Engineer: The target is a bacterial carrier domain-containing protein: MKEKIVAIIREMAAEYGWSVVSDFSDDTVLLESGLDSLGFAILVARLEEELQYDPFSMMDEPVYPRTLGEFVAVYERYAS

The starting nanobody is: QVQLVESGGGLVQAGGSLRLSCAASGRTSSIKVMGWFRQAPGKEREFVAAIQVFLGFTYYADSVKGRFTISRDNAKNTVYLQMNSLKPEDTAVYYCAAALRYDLVYSEGGYAYWGQGTQVTVSS

Folding the sequences together gives this model.
Amino acid sequence: MKEKIVAIIREMAAEYGWSVVSDFSDDTVLLESGLDSLGFAILVARLEEELQYDPFSMMDEPVYPRTLGEFVAVYERYAS
Amino acid sequence: QVQLVESGGGLVQAGGSLRLSCAASGRTSSIKVMGWFRQAPGKEREFVAAIQVFLGFTYYADSVKGRFTISRDNAKNTVYLQMNSLKPEDTAVYYCAAALRYDLVYSEGGYAYWGQGTQVTVSS
């Protein structure tokens, strides 16, 4: 899951010309890595297209995960 | 399959405030973004503000930033636009809109459902 998410971030950065951090760890804060709030929304939209589910719409109280590790954990929780 | 109903429009003096509401009904679970657009007479409809339903991010047109606040009540499927420090150039019909994708925020073409509009008139 983490590797897929990071690969998509790097594809988006190349497509849109974003400067992203060279190294992604579980502690990486996503909105400080080169993504802005719209970039985050594009990432979530592309993940829904690829994975065919949207964990944020499935949560009782959706909350924006701050770090890459938290973001990955959200997707893993709702993976079938 | 989604119906959007605006309320709260009216006549207000410059410097005043209004709060618009948009109630969503029908198959609302598919809605990812709710937003507000406005159309002044003789002008094209323009983006005002949007909120990500589940992600919580907000977006504003530069002309309203700092004056308008978009918020959402999850329990009621209702989005609010608090409009402060109103100016005569804010006079328009305000439309509520809903999108089924997270990434189509600023463009009216990204919104699948539209309300009927509510008139806001700001007198000088």

Where do they meet?

Analyst: Mainly on a hydrophobic, helical target surface, including L38, F40, A41, I42, V44, A45 and F56, bordered by acidic E48, E49 and D54. Numbering is sequential along each chain, without an antibody scheme. All structures and outcomes here are computed predictions, not measurements.

Engineer: What does Y102F do in the nanobody's CDR3?

Analyst: It is predicted to be very harmful. Y102 rests against target A41, V44 and D54 and hydrogen-bonds to D54. Phenylalanine keeps the ring but lacks the hydroxyl, and no reliable pose emerges, suggesting that the bond matters.

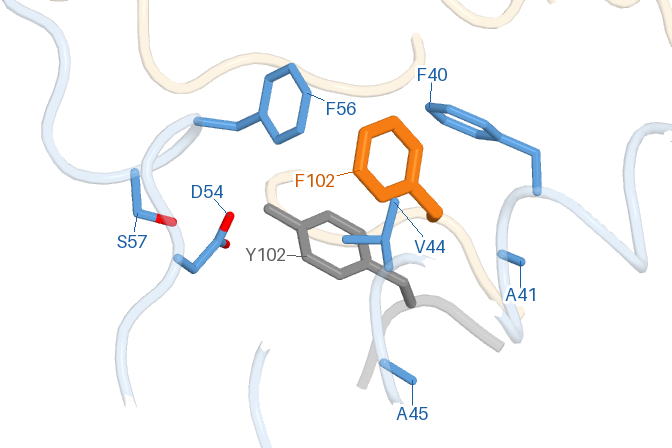
Y102F near target A41, V44 and D54, with the old side chain gray, the new one orange and target residues blue. Only one of the repeated predictions is pictured each time, with dashes for its possible hydrogen bonds; some don't hold up in repeat predictions, and the text doesn't count them.

Engineer: And R101N, next door?

Analyst: Computed binding falls sharply. R101 forms a salt bridge with target E49. Asparagine is shorter and neutral, so it cannot supply that pairing, which may be why the complex becomes uncertain.

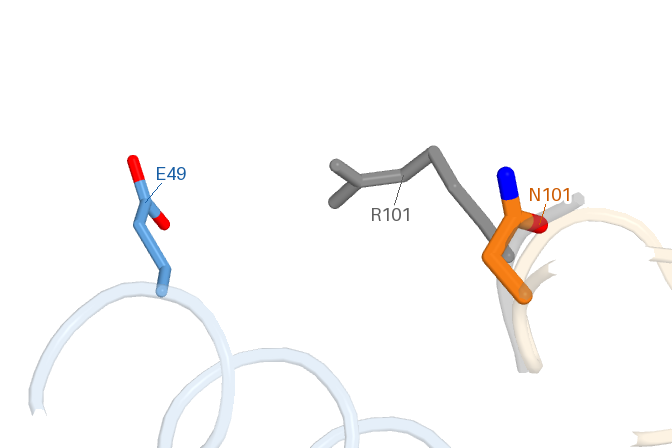
R101N beside target E49.

Engineer: How about F54Q in CDR2?

Analyst: It is less likely to bind, by the model. The nanobody's F54 lies against target F56, S57 and P62. Flexible, polar glutamine may cover that patch poorly, though there is no dependable pose to check.

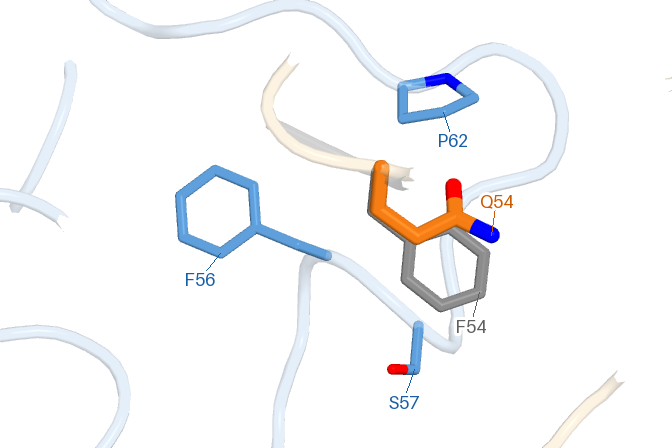
F54Q with target F56, S57 and P62.

Engineer: What comes of F57Y/R101P/V105Y?

Analyst: A much weaker binder is expected, with no clear placement. In the baseline, the nanobody's F57 contacts target L31, S37, F40 and Y64, while V105 grazes target L38. Both gain bulk, and proline removes the charge at 101, so no single mutation can be blamed.

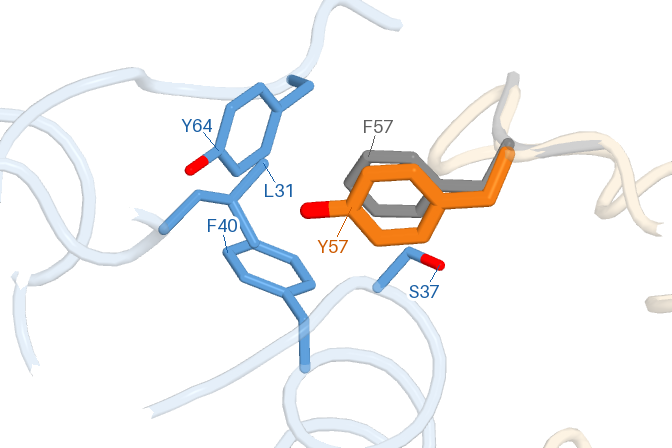
F57Y laid onto the earlier pose, with target L31, S37, F40 and Y64.

Engineer: What about Y102W?

Analyst: It is predicted to diminish binding greatly, and the pose is unresolved. Tryptophan can donate a hydrogen bond, but from a different point on a larger ring. Tyrosine's geometry seems suited to covering target A41 and V44 while reaching D54.

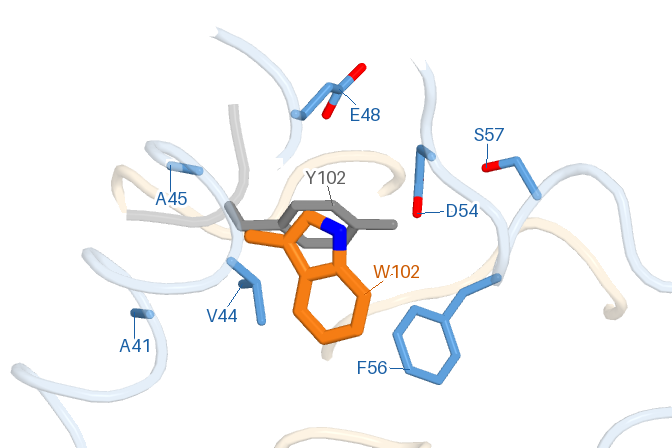
Y102W with target A41, V44 and D54.

Engineer: And F54Y/F57E/Y102F together?

Analyst: Computed binding goes far down, with no trustworthy pose. The set adds a hydroxyl near target F56, puts a charge beside hydrophobic target L31 and F40, and removes the group bonding to target D54. Y102F is damaging alone, so this says little about the other mutations.

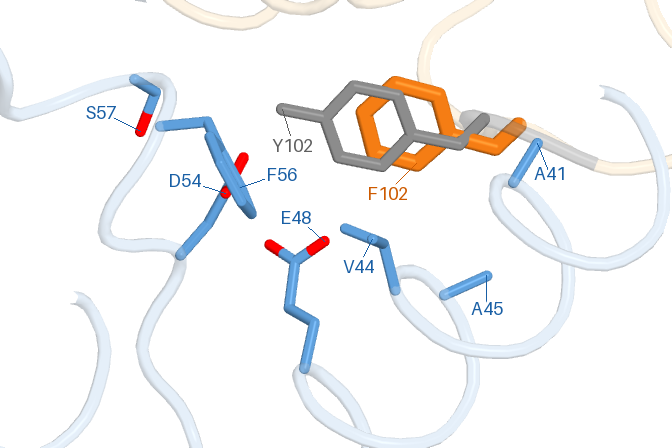
Y102F laid onto the earlier pose, with target A41, V44 and D54.

Engineer: What happens with K32R in CDR1?

Analyst: The model finds it far less likely to bind and cannot place it reliably. K32 forms salt bridges with target E48 and D54. Arginine keeps the charge, so perhaps its broad, flat tip fits between those acids less well than lysine's compact amine.

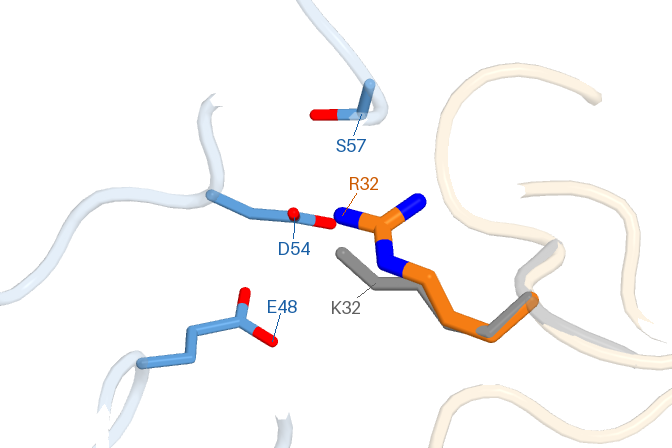
K32R laid onto the earlier pose, with target E48, D54 and S57.

Engineer: How does L55Q fare in CDR2?

Analyst: It is predicted to be severely harmful. L55 nestles among target F40, A41, V44 and F56. An amide there would probably shed water without finding polar partners, and no convincing pose remains.

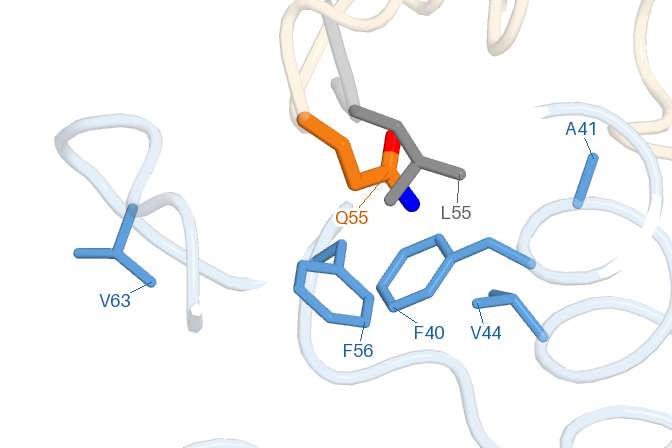
L55Q among target F40, A41, V44 and F56.

Engineer: What does V33T do in CDR1?

Analyst: Computed binding goes up, and this becomes the baseline. Neither valine nor the similarly shaped threonine steadily touches the target. Elsewhere, the nanobody's Y59 gains a hydrogen bond to the backbone of target L38, while its F54, L55 and F57 lose contact with target P62, F40 and Y64, respectively. CDR2 may shift, but the contacts don't clearly explain the gain.

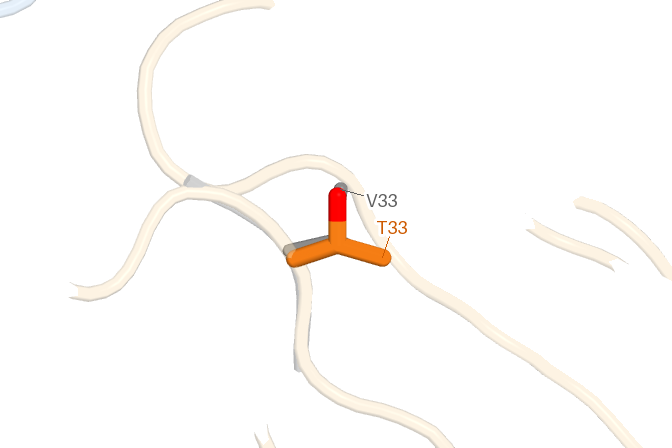
V33T, with no target residue close enough to draw.

Engineer: On that baseline, what about F54V/L55I/Y106T?

Analyst: It is expected to be a far weaker binder, with its position uncertain. Valine offers less surface to target F56 and S57, isoleucine moves the branch point beside target A41 and V44, and threonine replaces a CDR3 ring that skims target L38. Hydrophobicity alone may not suffice in CDR2, but the effects cannot be separated.

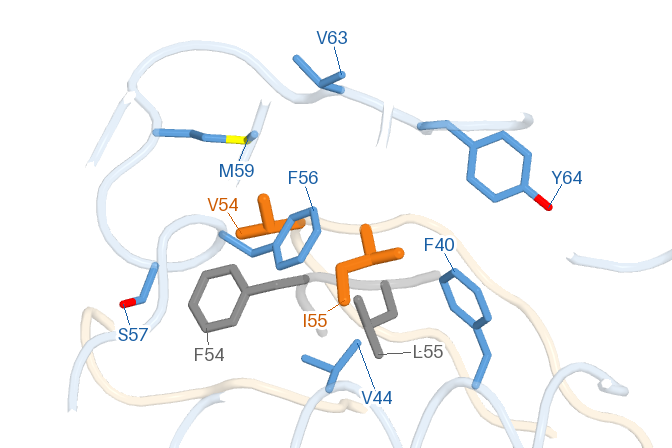
F54V and L55I near target V44, F56 and S57.

Engineer: And Q52N/F54N/V105P?

Analyst: The set is predicted to boost binding and joins T33 in the baseline. In CDR3, P105 sits against target L38, which valine only brushes. In CDR2, N52 keeps a light touch on target A41 but leaves L38, and N54 keeps target F56 but loses S57. The nanobody's Y59 also loses its bond to the L38 backbone. Proline may stiffen the loop usefully, though the gain belongs to the whole set.

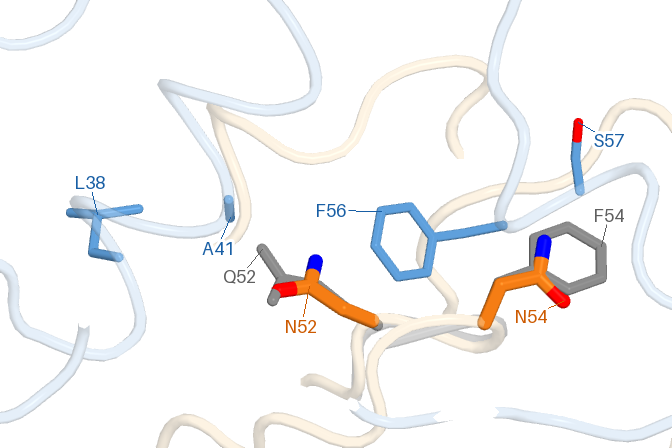
Q52N and F54N with target L38, A41, F56 and S57.

Engineer: What does D103Q do in CDR3?

Analyst: Computed binding goes down. D103 lies against target I42 and A45, whereas glutamine keeps only I42. Aspartate has no salt bridge to the target, so its shorter shape may be what suits this spot.

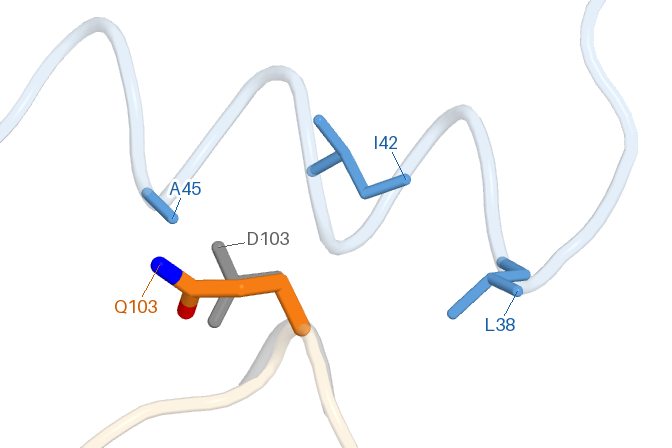
D103Q with target L38, I42 and A45.

Engineer: How about S107P, further along that loop?

Analyst: It is predicted to be harmless, with no real gain, so the baseline stays. Neither residue makes lasting target contact, and the loop apparently tolerates proline's restricted backbone here.

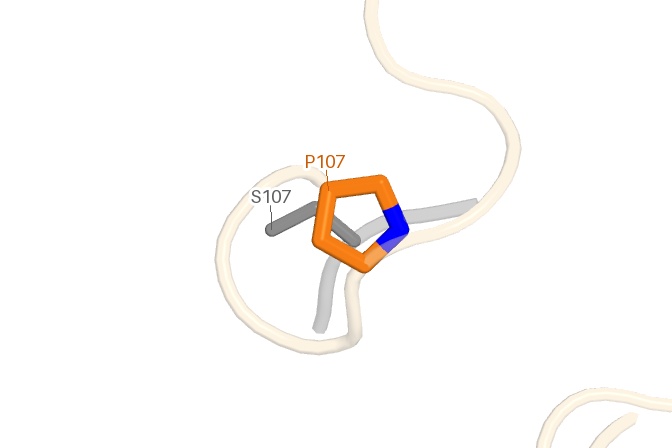
S107P, with no target residue within drawing range.

Engineer: And L100R, also in CDR3?

Analyst: Computed binding is about the same, and it is not carried forward. Neither side chain engages the target consistently. Added positive charge seems to offer little without an acidic partner.

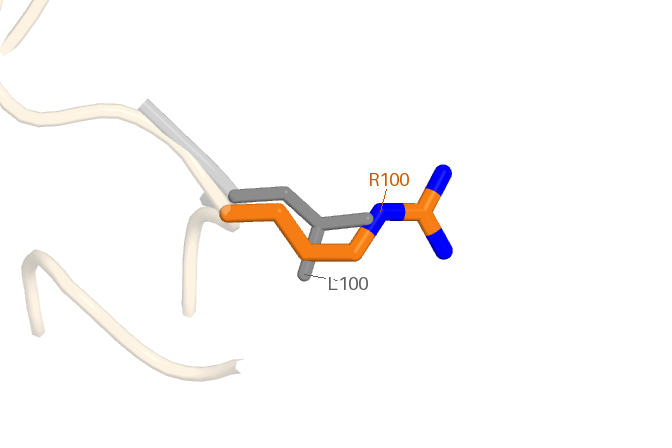
L100R, with no target residue near enough to show.

Engineer: What happens with P105A?

Analyst: It is expected to be a weaker binder. Alanine loses proline's contact with target L38. The nanobody's Y106 now meets L38, and its R101 regains a salt bridge with target E49 that the baseline lacks, but these apparently don't compensate. This single mutation supports a role for proline's contact, its rigidity, or both.

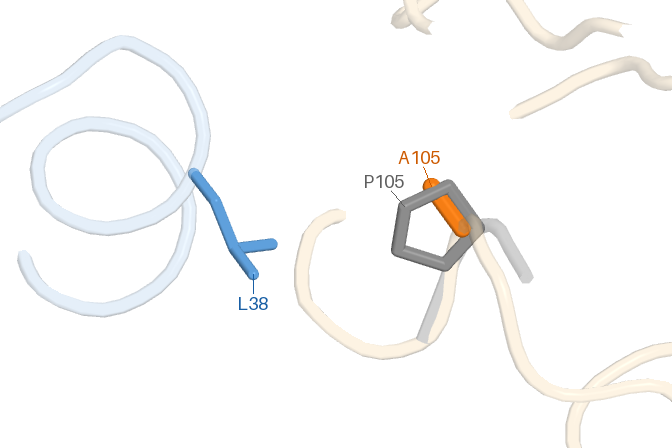
P105A beside target L38.

Engineer: And N54F/L100R/P105V?

Analyst: The combination is predicted to be harmful. The nanobody's F54 recovers target S57 alongside F56, R100 has no steady partner, and V105 only grazes target L38. Losing proline is a plausible cause, given P105A, but this round doesn't isolate it.

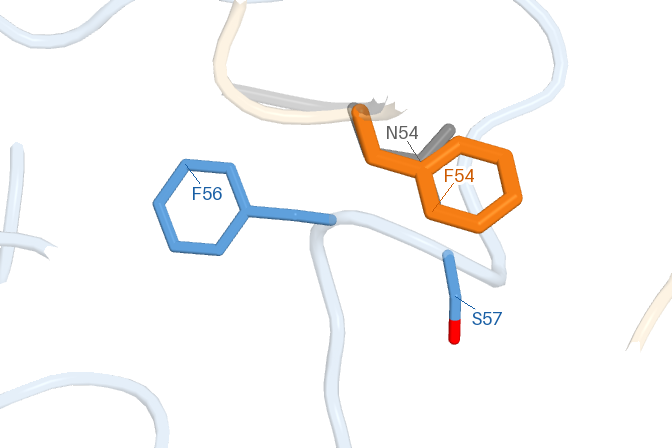
N54F with target F56 and S57.

Engineer: Which design is best overall?

Analyst: The one carrying V33T/Q52N/F54N/V105P. It is expected to be a much stronger binder than the start, with a moderately confident interface: QVQLVESGGGLVQAGGSLRLSCAASGRTSSIKTMGWFRQAPGKEREFVAAINVNLGFTYYADSVKGRFTISRDNAKNTVYLQMNSLKPEDTAVYYCAAALRYDLPYSEGGYAYWGQGTQVTVSS

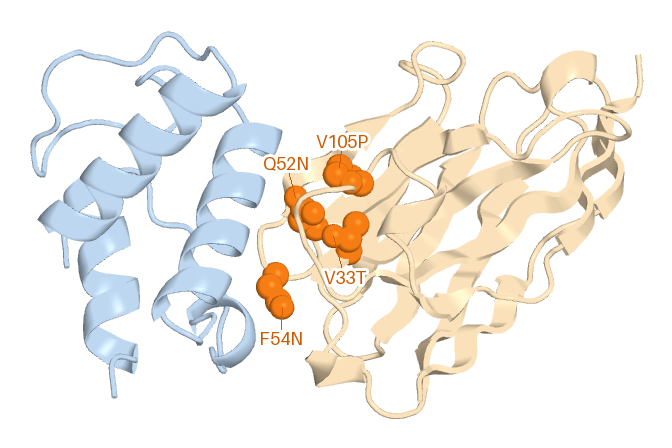
The final complex, with the target pale blue, the nanobody pale orange and side chains that differ from the start as orange spheres.

Engineer: So what does this target want from a binder?

Analyst: The predictions favor hydrophobic coverage with precisely placed polar groups. That means lysine at nanobody position 32 for target E48 and D54, leucine at 55 for target A41, V44 and F56, and tyrosine at 102 to cover A41 and V44 while bonding to D54. Compact D103 suits target I42 and A45, and P105 joins the nanobody's Y59 against target L38. The nanobody's F57 covers target L31, S37 and F40, though it is never varied alone.

T33 helps without steady contact, while N52 and N54 are supported only together with P105. R101 is worth keeping, although its salt bridge is absent from the final design. The predictions disfavor glutamine at 54, 55 or 103, alanine at 105, and even conservative-looking swaps at 32 and 102.